Nanobody recognition of a PRC-barrel domain protein

A surface that mixes charged side chains, exposed backbone and nonpolar patches poses a problem of balance: a binder must cover the nonpolar parts while replacing the hydrogen bonds that polar groups lose when water is displaced. The site considered here, formed by loops and helices of a PRC-barrel domain protein from Methanosarcinaceae, is such a surface. All structures are computer models, and all effects on binding are predicted from them rather than measured.

Target sequence: MTKPEMLSAESIKKDPIKDSSGKEIGKFIDFMVDMEKNTIPYVIVSLNIREGYVGVPWEIFKKGDGHYFLPDVDNSKLMDAPGFPENEWPDVTIRDFEERVNEHFGTRAFGRKMT

Starting nanobody sequence: QLQLVESGGGLVQAGGSLRLSCTASGFTYVMGWFRQGPGKEREFVASIRGKTGLGYYADSVKGRFTISRDNAKNTLYLQMNSLKSEDTAVYYCAATDPRNWYGYILQRWYDYWGKGTRVTVSS

The predicted pose of the binder on its target:
Amino acid sequence: MTKPEMLSAESIKKDPIKDSSGKEIGKFIDFMVDMEKNTIPYVIVSLNIREGYVGVPWEIFKKGDGHYFLPDVDNSKLMDAPGFPENEWPDVTIRDFEERVNEHFGTRAFGRKMT
Amino acid sequence: QLQLVESGGGLVQAGGSLRLSCTASGFTYVMGWFRQGPGKEREFVASIRGKTGLGYYADSVKGRFTISRDNAKNTLYLQMNSLKSEDTAVYYCAATDPRNWYGYILQRWYDYWGKGTRVTVSS
Repeated sequence: MTKPEMLSAESIKKDPIKDSSGKEIGKFIDFMVDMEKNTIPYVIVSLNIREGYVGVPWEIFKKGDGHYFLPDVDNSKLMDAPGFPENEWPDVTIRDFEERVNEHFGTRAFGRKMT
Repeated sequence: QLQLVESGGGLVQAGGSLRLSCTASGFTYVMGWFRQGPGKEREFVASIRGKTGLGYYADSVKGRFTISRDNAKNTLYLQMNSLKSEDTAVYYCAATDPRNWYGYILQRWYDYWGKGTRVTVSS
């Protein structure tokens, strides 16, 4: 098994988020660390198509040459990602923000869907 | 708590125009319009946050409807042009709770709802 590639968060944040056509659609704002599991379950991004910040699971990003992209996510999915104002972050830990992010994108948190 | 009151509905001929209004009793982040046609489920029409004029539209109304907002009056507008018979519905104003996360499209993001205003488009 190969070792994972190591990158600094600052290095990752310098790269744009692009769509499949190469158009920049957003940028990284912050990486959220699960202090219990020592993982990065989701990241905070800004998207050109909407105001505010949104949560997106780290696992669905793909790394390209000098950029990252979201190959299986369309604009309507991004428009409805759980968001909040840039200047007024709610307490993400109290409101199960990670769970809402995973539910929205269908990524694995507990393996259950909510209606 | 937060109250939303729609107005501006009515009977209009196909190809015509109508402007809906919704006055909110307090502060909110995202506001939007949904509609429910006869025998159909309630569906997203358009939504907007803030004063940037960045509106988000269902494909079925894109190019014909314009959402806008006057924050000084706490009033949301929907300008509906080139109306079609399939636009016949009860139109609902909706708003998110400013203390929560928000999205733009899904009904589950919206915590407050008006009673609706009826729009009928005749052929």

Numbering is sequential along each chain and follows no antibody scheme. Each variant carries one mutation in the binder and is compared with the best design so far.

1. The first mutation is Y to F at position 102. The tyrosine lies against target G83, F84 and P85, and its backbone hydrogen-bonds to target R50 and G83. The change is computed to be unfavorable, and the variant has no reliable modelled pose. Since only the hydroxyl is removed, that group probably matters, although the starting contacts show no partner for it.

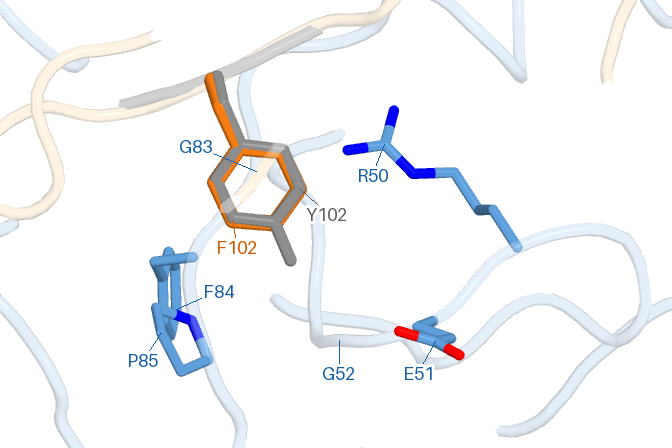
Y to F at position 102, with the old side chain gray, the new one orange and target residues, including G83, F84 and P85, blue. Dashes in these pictures mark polar contacts in a single prediction; the text goes by what most predictions agree on, which may be fewer bonds.

2. G to N at position 103 adds a side chain where the binder only grazes target R50, M79, D80 and A81. The computed effect is strongly unfavorable, with no dependable binding geometry. There may be no room for a side chain, or the loop may need a conformation that glycine adopts most easily.

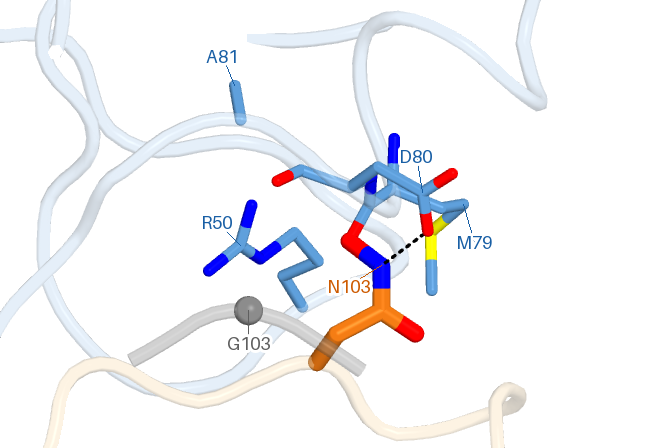
G to N at position 103, beside target R50, M79, D80 and A81.

3. Binder T52 rests on target E51 and hydrogen-bonds to it. T to K at position 52 is computed to be unfavorable, and the binder's placement becomes uncertain. Lysine complements the glutamate's charge, but may be too long for so close a contact.

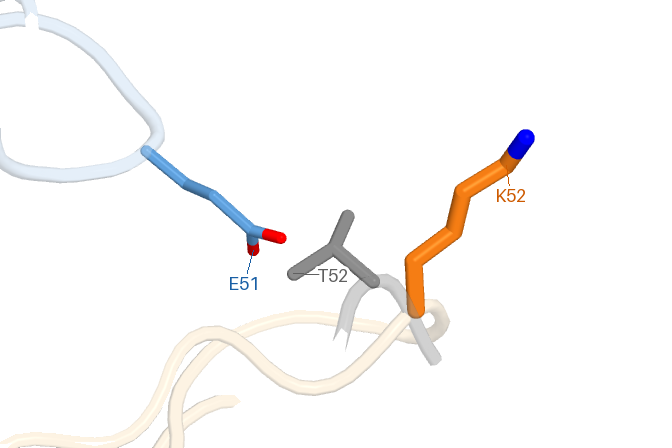
T to K at position 52, overlaid on the earlier pose near target E51.

4. W to I at position 101 replaces an indole that contacts target F84, P90, F97 and R100. This variant is computed to be unfavorable and yields no trustworthy pose. A side chain branched next to the backbone may fit this largely nonpolar patch poorly.

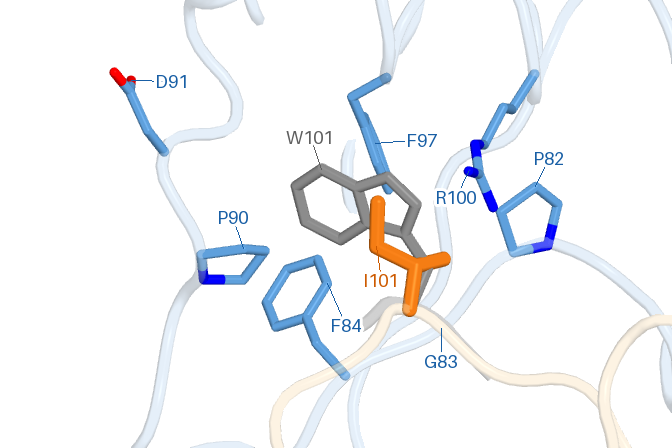
W to I at position 101, with target F84, P90, F97 and R100.

5. R to Y at position 99 alters a residue with no persistent target contact. The prediction is strongly unfavorable, and no clear pose emerges. Interface contacts do not explain this; the arginine might support the binding loop's shape.

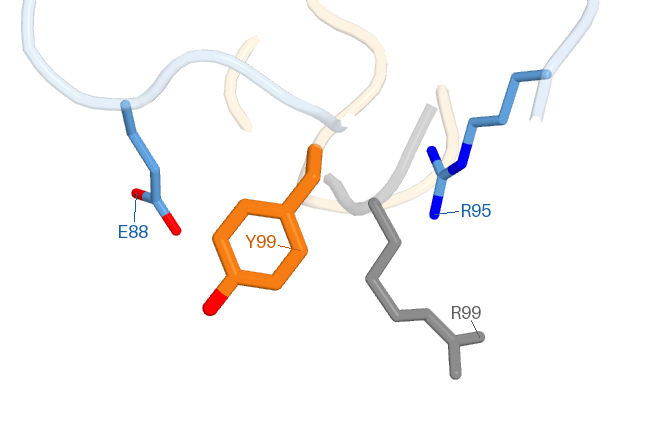
R to Y at position 99, overlaid on the earlier pose with target E88 and R95.

6. Y to V at position 102 removes the ring that covers target G83, F84 and P85. It is computed to be strongly unfavorable, leaving the complex poorly defined. Valine fares worse than phenylalanine, suggesting that the flat ring contributes as well as the hydroxyl.

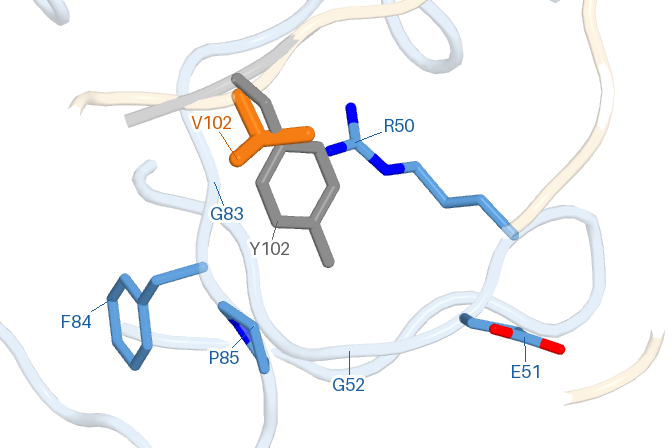
Y to V at position 102, with target R50, G83, F84 and P85.

7. Binder I105 sits against target S76, M79 and D80, with a backbone hydrogen bond to D80. For I to F at position 105, the computed result is unfavorable, and new contacts cannot be assigned reliably. The ring may be too bulky for this helical surface.

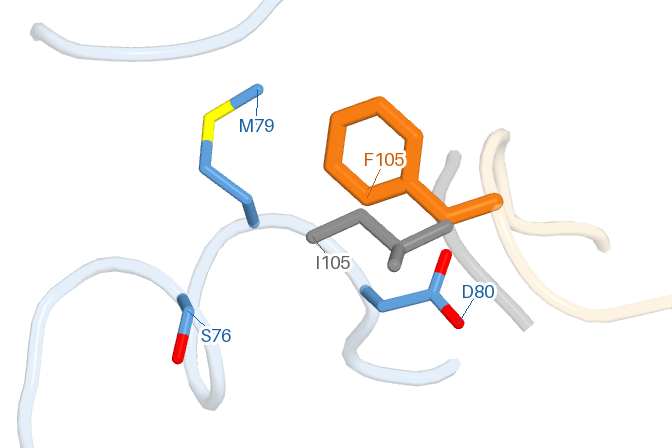
I to F at position 105, facing target S76, M79 and D80.

8. I to V at position 105 trims one carbon from the same contact with target S76, M79 and D80. This too is computed to be unfavorable, without a settled pose. With both a larger and a smaller residue losing ground, isoleucine appears to match the available space.

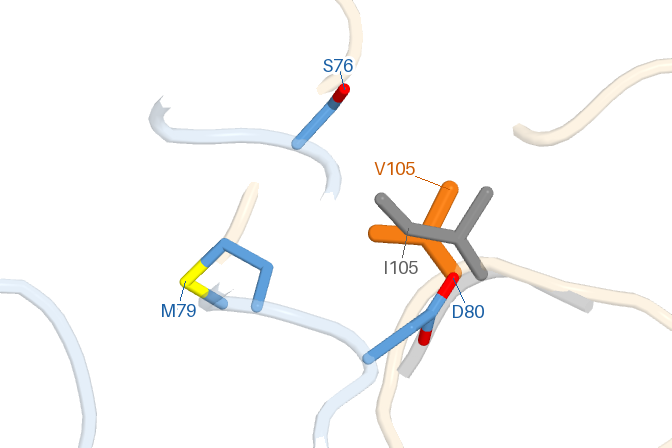
I to V at position 105, facing target S76, M79 and D80.

9. Y to V at position 29 replaces a tyrosine that touches target P85 and hydrogen-bonds to target E88. The mutation is computed to be favorable and is carried forward. Valine makes no lasting target contact, but binder R49 gains a salt bridge to target E86, and binder Y102 a hydrogen bond to the backbone of target E51. Removing the ring may let neighboring loops settle better.

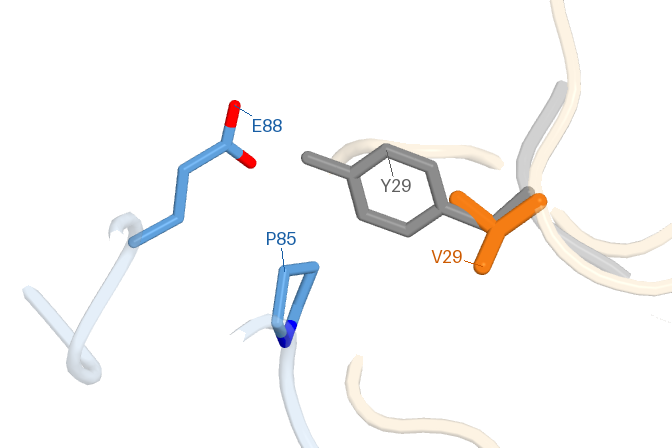
Y to V at position 29, near target P85 and E88.

10. G to N at position 103 recurs, now alongside binder V29, with the glycine lightly touching target M79, D80 and A81. Again the computed effect is strongly unfavorable and the pose unresolved. The preference for glycine thus seems local, holding with either residue at position 29.

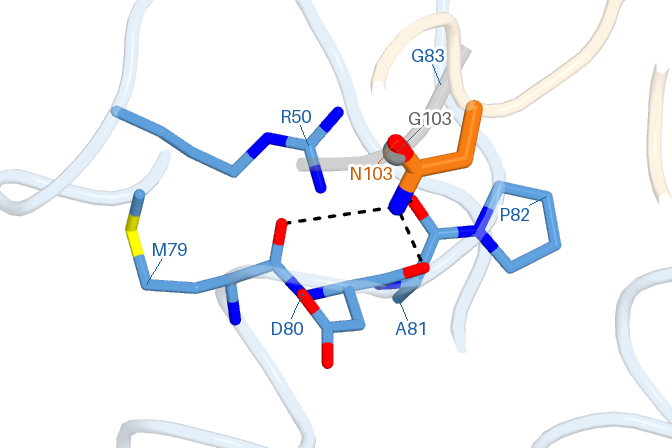
G to N at position 103, with target R50 and M79 through G83.

11. Binder R49 lies against target E51 and forms salt bridges with E51 and E86. R to G at position 49 is computed to be favorable and joins the best design so far. Glycine scarcely reaches E51, so its contacts do not explain the gain. Perhaps the salt bridges fail to repay the cost of confining and desolvating a long, charged side chain.

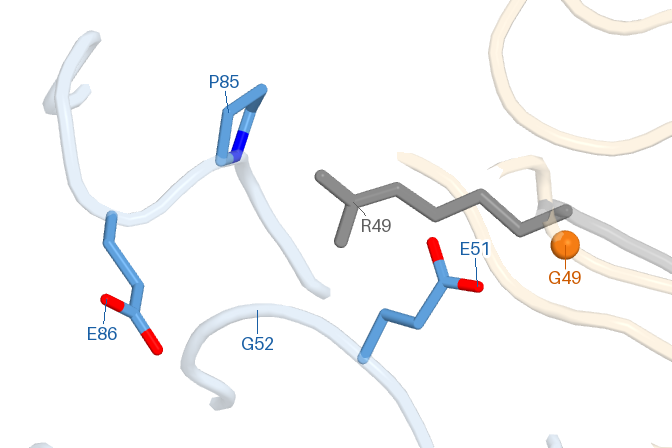
R to G at position 49, with target E51, G52, P85 and E86.

12. Y to S at position 102 puts a small polar group in place of the ring on target G83, F84 and P85. The outcome is computed to be unfavorable. Serine keeps the backbone bond to target R50 and hydrogen-bonds to target R100, but loses the ring's packing and the G83 bond. Elsewhere, binder I105 gains contact with target M79, while binder R108 loses a salt bridge to target E103 and binder W109 leaves target P82. A hydroxyl without the ring appears insufficient.

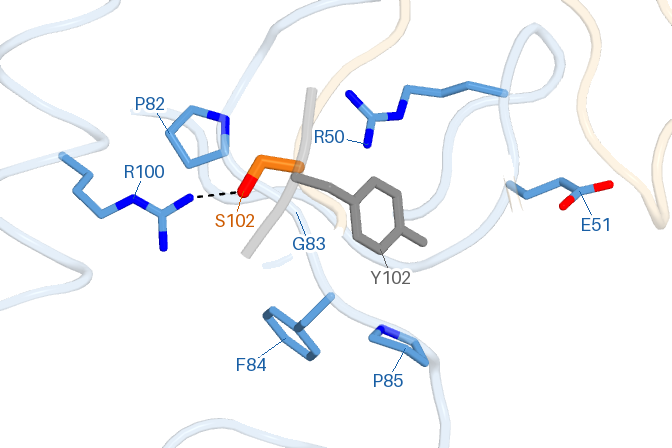
Y to S at position 102, with target R50, G83, F84, P85 and R100.

13. W to L at position 101 replaces the indole, which now contacts target P90, D96 and F97. The change is computed to be neutral, and tryptophan stays. Leucine meets target F84, F97 and R100, and binder W109 gains contact with target D80. Binder R108 loses both its salt bridge to target E103 and its proximity to the like-charged R100. Leucine, branching farther out, may fit better than isoleucine, though the two are tested in different backgrounds.

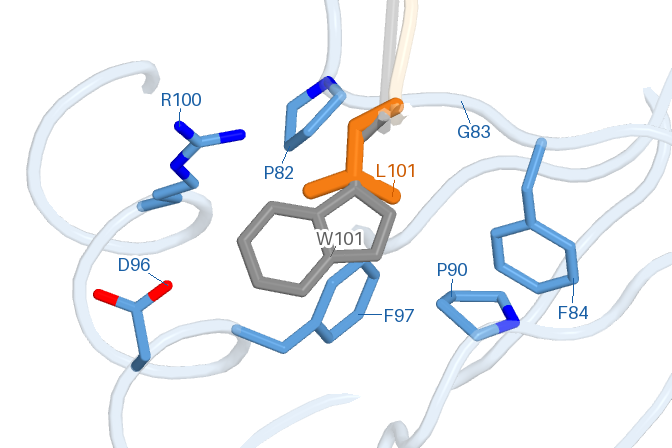
W to L at position 101, with target F84, P90, D96, F97 and R100.

14. Binder L106 leans on target D80 and hydrogen-bonds to it through the backbone. L to I at position 106 makes essentially no computed difference and is not kept. Both contacts persist, so the aspartate apparently does not distinguish these nonpolar isomers.

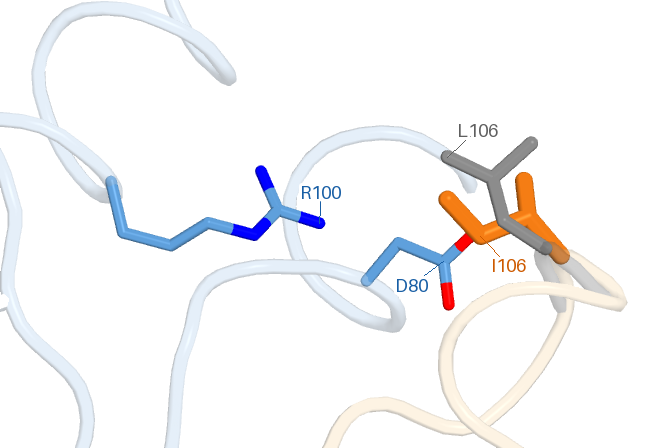
L to I at position 106, beside target D80 and R100.

15. G to A at position 49 adds a methyl group where glycine just brushes target E51. Predicted binding is about unchanged, and glycine remains. Alanine makes fuller contact with E51, but binder G50 loses its backbone hydrogen bond to that residue, and the effects may cancel.

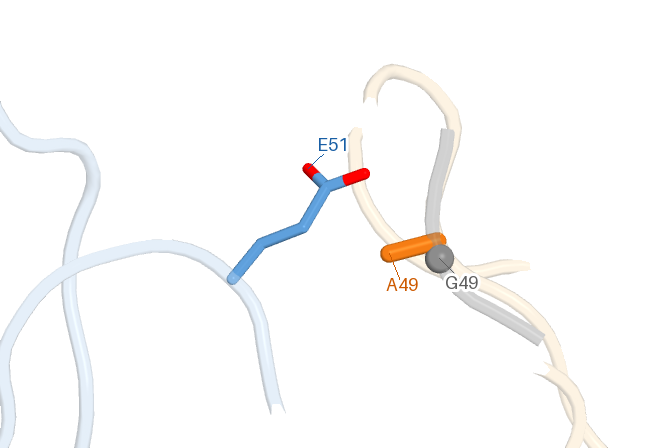
G to A at position 49, beside target E51.

16. L to S at position 106 exchanges the nonpolar side chain lying on target D80 for a small polar one. It is computed to be strongly favorable and is carried forward. Serine keeps the backbone hydrogen bond and adds one from its hydroxyl to D80. The carboxylate probably benefits from a hydrogen-bond donor, which neither the leucine nor the isoleucine side chain offers.

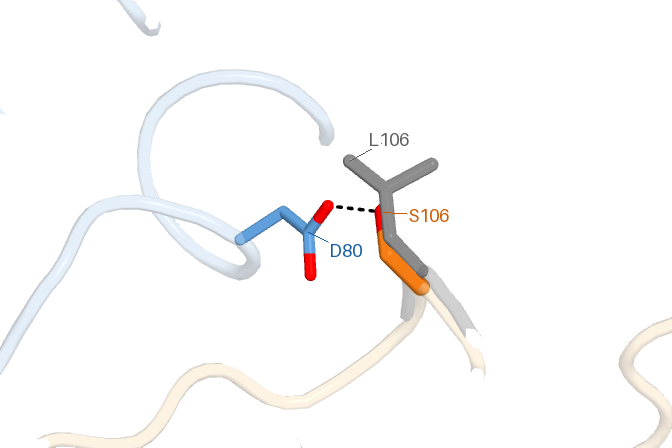
L to S at position 106, beside target D80 and R100.

17. T to S at position 52 removes a methyl group from a residue that contacts target E51 and now bonds to it through the backbone. The computed effect is neutral, so threonine stays. Serine hardly touches E51, suggesting that this contact contributes little here.

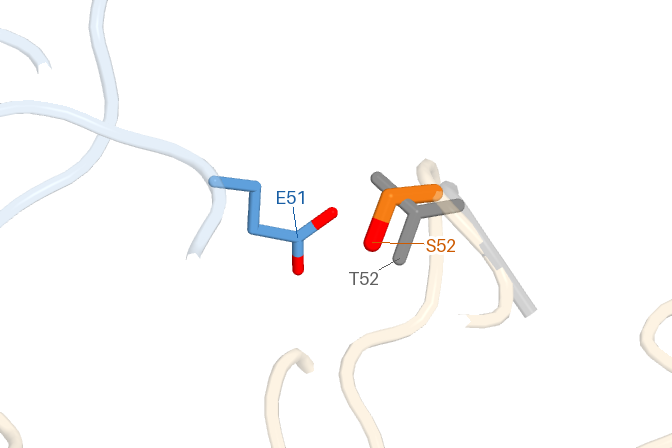
T to S at position 52, beside target E51.

The best design overall is variant 16, which combines Y to V at position 29, R to G at position 49 and L to S at position 106. Its predicted binding is far more favorable than that of the starting nanobody, and its interface is modelled with confidence.

Final sequence: QLQLVESGGGLVQAGGSLRLSCTASGFTVVMGWFRQGPGKEREFVASIGGKTGLGYYADSVKGRFTISRDNAKNTLYLQMNSLKSEDTAVYYCAATDPRNWYGYISQRWYDYWGKGTRVTVSS

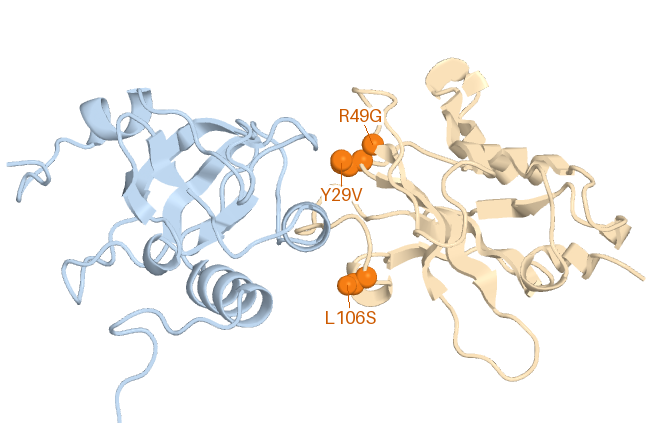
The final complex, with the target pale blue, the binder pale orange and the side chains that differ from the start as orange spheres.

The predictions favor an interface carried mainly by binder positions 101 to 109, with hydrogen-bond donors gathered around target D80: the backbones of Y104, I105 and S106, and the side chains of S106 and W109. They favor tyrosine at 102 over target G83 to P85, glycine at 103, and isoleucine at 105 against target S76 and M79. Position 101 accepts tryptophan or leucine near target F97. Around target E51, which the binder's backbone at 50 to 52 engages, small residues at 49 and 52 are preferred, and valine is preferred to tyrosine at 29.

The predictions argue against long cationic side chains at 49 or 52, a bulky aliphatic group at 106, isoleucine at 101, and the tested replacements at 102, 103 and 105. They also favor keeping binder R99, even though it makes no lasting contact with the target.